# Engineering a nanobody against a DUF5615 domain protein

The target is a DUF5615 domain-containing protein from Phnomibacter: MTNSIAIVTDECVDYAITTTLRNAGFEVYAISEQNPAIKDKDVLAIAFAQQALLITEDKDFGELVIRLQLPNNGILLVKMMEAHSQIKAALVLQILQQYNTTLLKAFSVLDANKFRTRSTT

The starting binder is a nanobody of 124 residues: QVQLVESGGGLVQAGGSLRLSCAASRRLSDIAAMAWFRQAPGKEREFVAKIDLLRGSTTYGDSVKGRFTISRDKGKNTVYLQMDSLKPEDTAVYYCAASDSIPLGNGASLFDYWGQGTQVTVSS

Predicted complex (target, then binder):
């Protein structure tokens, strides 16, 4: 638990992801609970200030952050919008457990079949 | 694009050993995963082994577990398949594969780049 990475989940993120990660012992700040309807740049600022991995399902937001080199501590883009919530949450948990701190300072993409990560530093 | 060139195939007696090599045209640090598949005449392509090039973790097909070892040499941009305790049933064309993403399964469709194959023949 003391070695777990900090996580911010974007408002668009399936809540099953947030609950599954918390049940596994991760510290999760959920935008949907704390700061609903805030702008994407403010979500990013919250994640950056917390030294947290930002989890989002918004393809355009995630790609824009990387293209414009906006300050971040890592982004995990989940591209499974139509997948069953529990399947999606289990895959996200698996990736966090397997890659842990590697996800920080990286842009990562997870879909149902593949995981991709690239260091942003 | 990644070019993959297999080598090291040949004829070997049952019980023997052989090491296959797969040289990649890019640095291994720029590739997410590499794998070996094999195909015997009249059969579908079968997963043999894969390596996650970020974490170094390995996965093996059930029929080769304990006998085959996948490994890498980052300095030579090469992935190896050490094949020990070879059986006639291991006779096949062995293909190297690579992906820009980490496959969450072992299916051939999850790999983006393929080599030309190298023949391994195990005589009894």
């Amino acid at each position: 638990m003391t070695n777990s990475i900090a996580i911010v989940t974007d408002e668009c993120v399936d809540y099953a992801i947030t609950t599954t990660l918390r049940n596994a012992g991760f510290e999760v700040y959920a935008i949907s609970e704390q700061n609903p309807a805030i702008k994407d740049k403010d979500v990013l600022a919250i994640a950056f200030a917390q030294q947290a991995l930002l989890i989002t399902e918004d393809k355009d937001f995630g790609e824009l952050v990387i293209r414009l080199q906006l300050p971040n501590n890592g982004i995990l883009l989940v591209k499974m919008m139509e997948a069953h919530s529990q399947i999606k949450a289990a895959l996200v948990l698996q990736i966090l457990q397997q890659y842990n701190t590697t996800l920080l300072k990286a842009f990562s993409v997870l879909d149902a079949n593949k995981f991709r990560t690239r260091s942003t530093t | 694009q990644v070019q993959l060139v297999e080598s090291g195939g040949g004829l070997v007696q049952a019980g023997g050993s052989l090491r296959l090599s797969c040289a990649a045209s890019r640095r291994l640090s720029d590739i997410a995963a590499m794998a070996w598949f094999r195909q015997a005449p009249g059969k579908e392509r079968e997963f043999v082994a894969k390596i996650d090039l970020l974490r170094g973790s390995t996965t093996y097909g059930d029929s080769v577990k304990g006998r085959f070892t996948i490994s890498r040499d980052k300095g030579k941009n090469t992935v190896y398949l050490q094949m020990d305790s070879l059986k006639p049933e291991d006779t096949a064309v062995y293909y190297c594969a690579a992906s820009d993403s980490i496959p969450l399964g072992n299916g051939a469709s999850l790999f983006d780049y393929w080599g030309q194959g190298t023949q391994v023949t195990v005589s009894s």

Residues are numbered sequentially along each chain, not by an antibody scheme. Nothing here is measured: every structure and outcome is a computed prediction.

The site on the target comprises helical residues L91, I95, Q98, Y99 and T102, strand residues L110 and F115 to T117, and a loop from D111 to K114. The binder's CDR2 meets Q98 and Y99, while its CDR3 runs along N113, K114 and F115. The starting design is the first running best.

1. S101K replaces a CDR3 serine that rests against the target's K114. The variant probably binds much less strongly. It has no reliable modelled position on the target, so its contacts are unknown. A long, positive side chain may be both crowded and repelled beside K114 and R116.

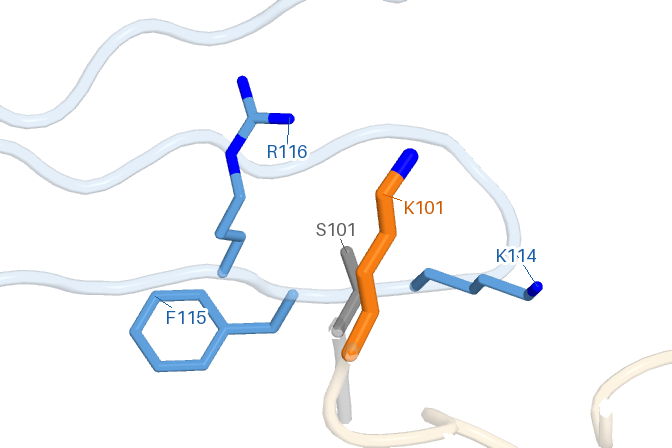
S101K near target residues K114, F115 and R116, with the old side chain gray, the new one orange and the target's residues blue. Throughout, dashed lines are the polar contacts of just the one model drawn; a bond that most other predictions lack is treated as absent in the text.

2. I102L alters a CDR3 residue that lies against the target's F115 and forms a backbone-to-backbone hydrogen bond with it. The variant is predicted to perform far worse than the running best, and its placement is uncertain. The two side chains are isomers, so shape is the likely issue: isoleucine branches next to the backbone and favors the extended conformation used in strand pairing.

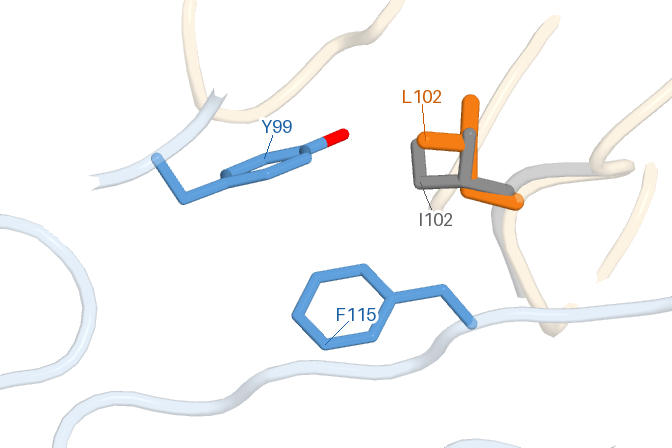
I102L beside target residues Y99 and F115.

3. R55N shortens a CDR2 arginine that contacts the target's Q98 and Y99 and hydrogen-bonds to the Q98 backbone. In the computational screen, the mutation is predicted to strengthen binding, and the variant becomes the running best. N55 only brushes those two residues, so the contacts do not explain the gain. Immobilizing a flexible, charged arginine may cost more than it returns.

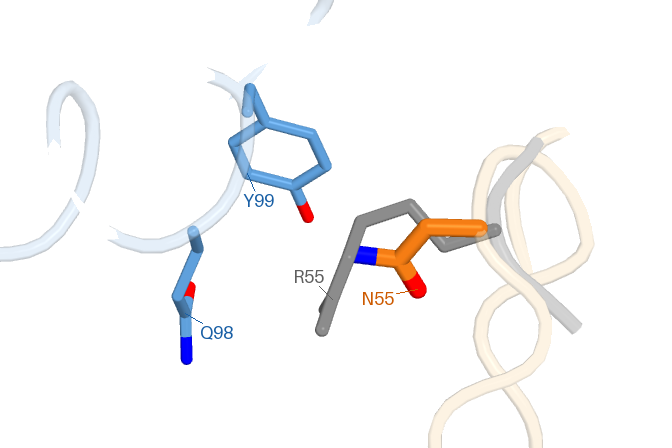
R55N beside target residues Q98 and Y99.

4. L54S, L104V and D112N come together. The binder's L54 lies against the target's Y99 and T102, its L104 pairs backbones with N113 and contacts N113 and K114, and its D112 forms a salt bridge with K114. The variant's predicted grip is far looser than before, with no dependable binding geometry. Two hydrophobic side chains shrink and a charge disappears, and any of these changes could be responsible.

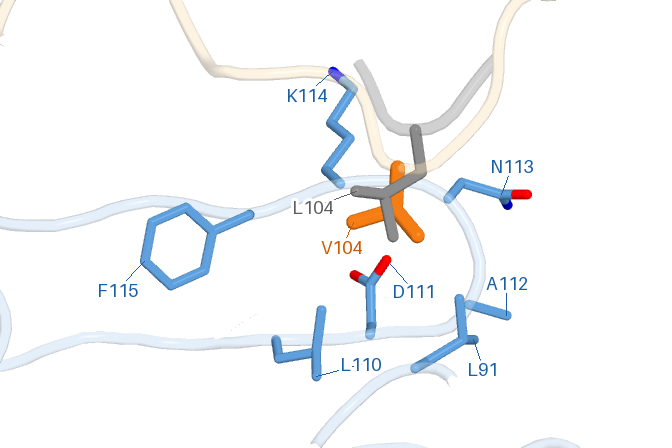
L104V among target residues L91, L110 and D111 to F115.

5. The next variant combines D52P, L104R and G105R. In the binder, D52 hydrogen-bonds to the target's Y99, L104 sits along N113 and K114, and G105 grazes N113. The modelled interaction is greatly weakened, and the complex is poorly defined. Proline cannot reproduce aspartate's side-chain bond, and two arginines add bulk and positive charge near K114, though these effects cannot be separated.

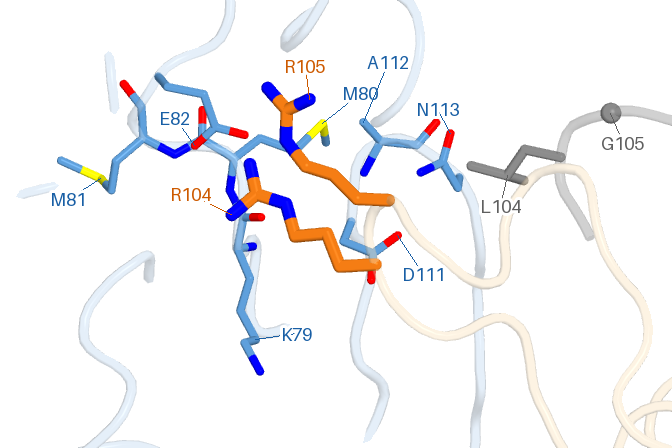
L104R and G105R, laid onto the earlier design's pose, near target residues K79 to E82 and D111 to N113.

6. S101Y, I102F and L104F place aromatic rings at three CDR3 positions that contact the target's N113 to F115. The variant probably binds far less strongly, and no trustworthy arrangement emerges. Together, the rings may be too bulky for a loop that must come close enough to pair backbones.

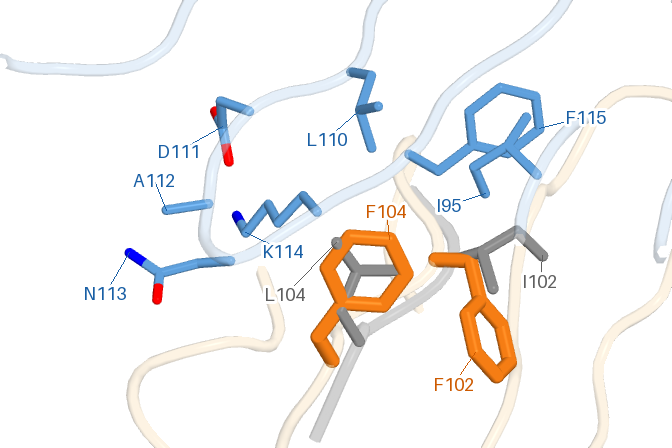
L104F and I102F near target residues I95 and L110 to F115.

7. L54S, N55V and I102Y alter the binder's leucine against target Y99 and T102, its asparagine grazing Q98 and Y99, and its isoleucine on F115. The variant's predicted performance is far below that of the running best. S54 scarcely reaches Y99, although V55 rests on it, and Y102 keeps the backbone bond but loses the packing against F115. The binder's S57 gains a hydrogen bond to Q98, and its S101 a contact with R116. These additions apparently do not offset the lost hydrophobic fit.

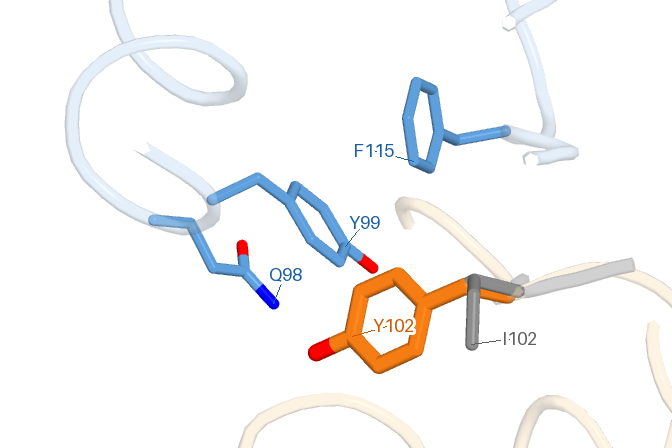
I102Y beside target residues Q98, Y99 and F115.

8. L110W enlarges the binder's L110, a CDR3 residue that contacts the target's N113 and K114 and hydrogen-bonds to K114 through its backbone. The screen predicts greatly weakened binding and cannot place the variant with confidence. Tryptophan's rigid rings may fit poorly where leucine meets the target's loop.

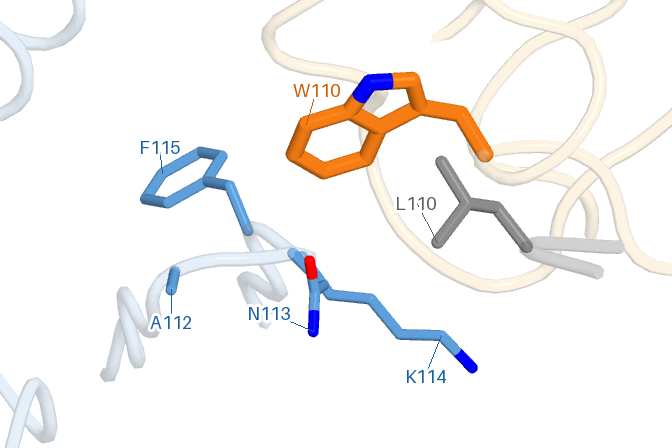
L110W beside target residues A112 to F115.

9. N55I, L104T and L110H change the binder's light contact with target Q98 and Y99 and both of its leucines on N113 and K114. The expected grip is much looser than before, and the binding mode is unresolved. Making both leucines polar plausibly removes useful packing, but no single mutation can be blamed.

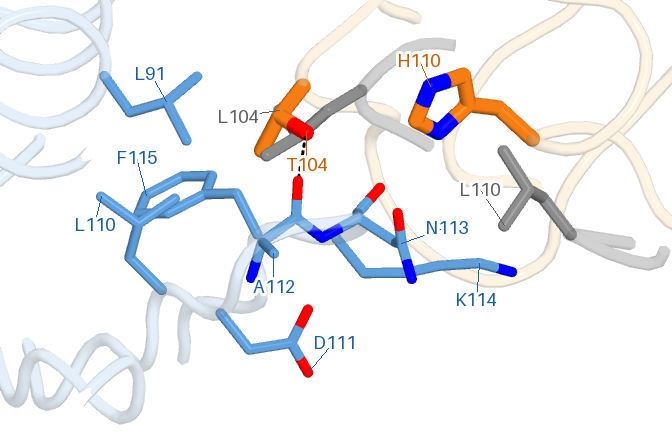
L104T and L110H among target residues L91 and L110 to F115.

10. D52M, N55F and L104Y replace the binder's hydrogen-bond partner for target Y99, its asparagine near Q98 and Y99, and its leucine along N113 and K114. The interaction is predicted to be severely weakened, again without a credible placement. All three side chains grow, so crowding is a possible cause.

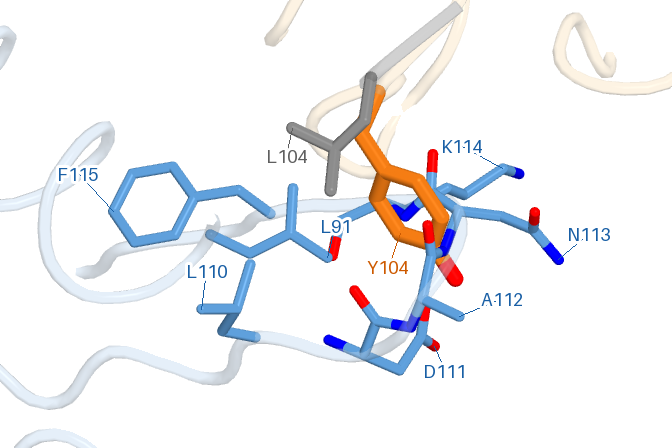
L104Y, laid onto the earlier design's pose, near target residues L91 and L110 to F115.

11. S101L puts an uncharged, hydrophobic residue in place of the serine against the target's K114. The variant probably binds much less strongly, and its position on the target is unclear. Because leucine fares poorly just as lysine does, size is a better shared explanation than charge.

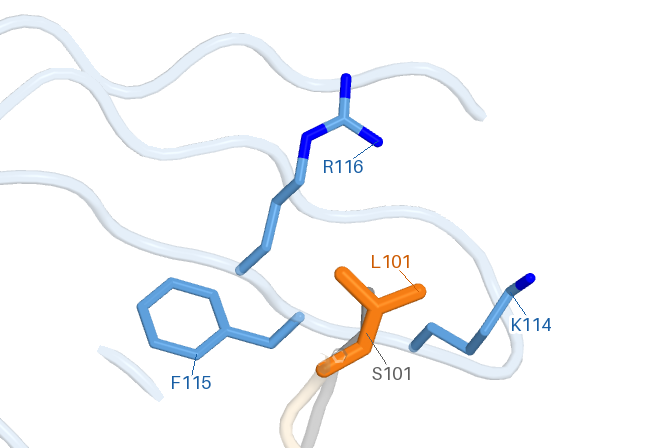
S101L beside target residues K114, F115 and R116.

12. L54W enlarges the CDR2 leucine that contacts the target's Y99 and T102. The variant is computed to perform worse than the running best. W54 keeps both contacts and also reaches T117, so the contacts alone do not account for the loss. The larger ring may cover more surface while fitting it less comfortably.

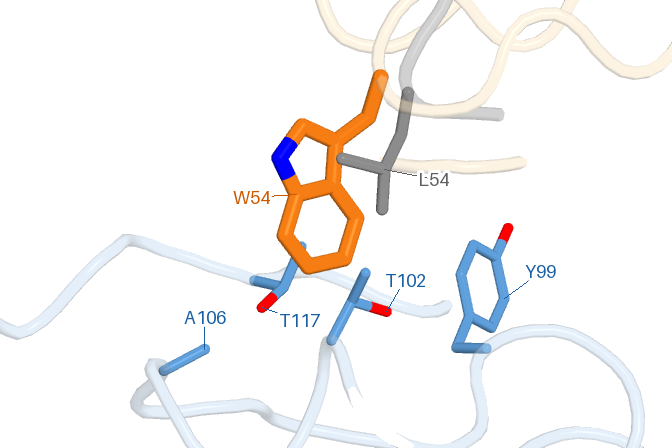
L54W near target residues Y99, T102, A106 and T117.

13. I31D, N55Q and S101G span all three CDRs. The binder's I31 has no lasting target contact, N55 brushes Q98 and Y99, and S101 rests against K114. The screen predicts much stronger binding, and this variant becomes the running best. D31 contacts the target's T117 and hydrogen-bonds to its backbone, Q55 bonds to the Q98 backbone and lies against Y99, and G101 only skims F115 and R116. The binder's D100 gains a backbone hydrogen bond to K114, and its L104 reaches the target's L110. Meanwhile, the binder's D52 loses its bond to Y99, and its I102 now packs against Y99 instead of F115. Glycine may let CDR3 settle while the polar residues add anchors, but the credit belongs to the combination.

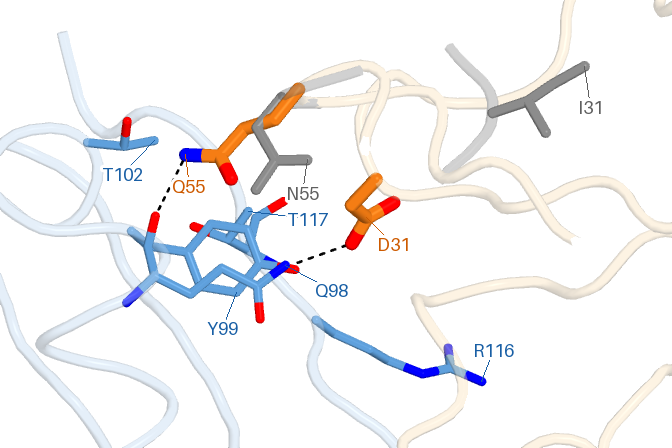
N55Q and I31D with target residues Q98, Y99, T102, R116 and T117.

14. I102L returns in the new background, where the isoleucine contacts the target's Y99 and pairs backbones with F115. The predicted grip is looser than that of the running best. L102 keeps the backbone bond but loses Y99, while the binder's S99 gains a hydrogen bond to K114. Losses in two backgrounds suggest that isoleucine's shape matters here.

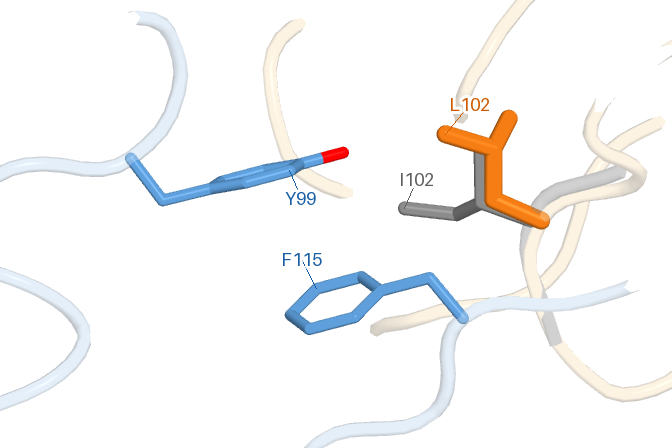
I102L in the new background, beside target residues Y99 and F115.

15. D31V, L54A and G101A change the binder's anchor to target T117, its leucine on Y99, and its glycine near F115 and R116. The modelled interaction is greatly weakened. V31 and A54 make no persistent contact, while A101 presses against K114 and R116. The binder gains hydrogen bonds from D52 to Y99 and from S99 to K114, and its I102 packs on F115 again, but D100 loses its bond to K114. The two lost anchors and a shifted CDR3 could all contribute.

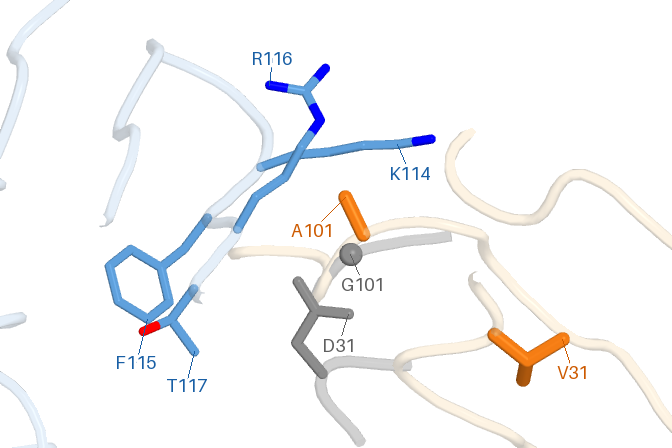
G101A and D31V near target residues K114 to T117.

16. G101W puts the largest side chain on the glycine that skims the target's F115 and R116. The variant probably binds far less strongly. W101 contacts K114, F115 and R116, and the binder's D31 gains a salt bridge with R118. As in variant 15, the binder's D52 bond to Y99 and I102 packing on F115 return, while its D100 bond to K114 disappears. A side chain at 101 seems to push CDR3 back toward its earlier arrangement.

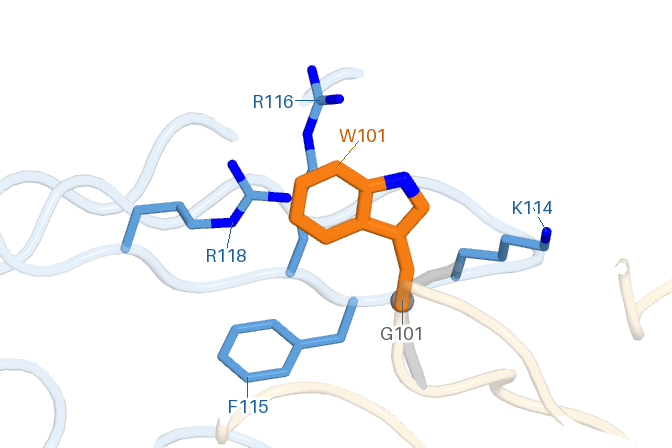
G101W beside target residues K114, F115, R116 and R118.

The best design is variant 13, which differs from the start by I31D, R55Q and S101G: QVQLVESGGGLVQAGGSLRLSCAASRRLSDDAAMAWFRQAPGKEREFVAKIDLLQGSTTYGDSVKGRFTISRDKGKNTVYLQMDSLKPEDTAVYYCAASDGIPLGNGASLFDYWGQGTQVTVSS

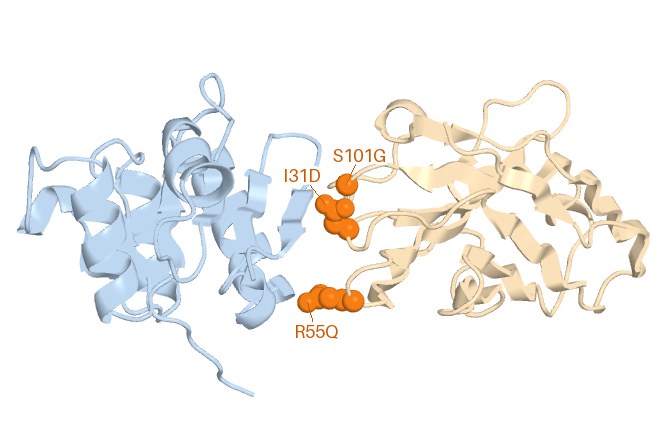
The final complex, with the target pale blue, the binder pale orange and the side chains that differ from the start as orange spheres.

This design has a confidently modelled interface and is predicted to bind far better than the start. The predictions favor a CDR3 that pairs backbones with the target, joining binder I102 to F115 and binder L104 to N113. Isoleucine suits 102, where it also contacts Y99. Leucine at 104 covers the target's L91, L110, N113 and K114, and the binder's L110 rests on N113. The target's K114 is held by a salt bridge from the binder's D112 and a backbone bond from its D100. Positions 104 and 112 change only in combinations, so their requirements are less certain.

Outside CDR3, the predictions favor leucine at binder position 54 against the target's Y99, and polar residues that can bond to the target's backbone: glutamine at 55 for Q98 and aspartate at 31 for T117. These two are supported as a set with glycine at 101. The changes to avoid are bulk at 101, leucine or aromatic rings at 102, and tryptophan at 54 or 110. On this target, additional contacts do not by themselves improve predicted binding.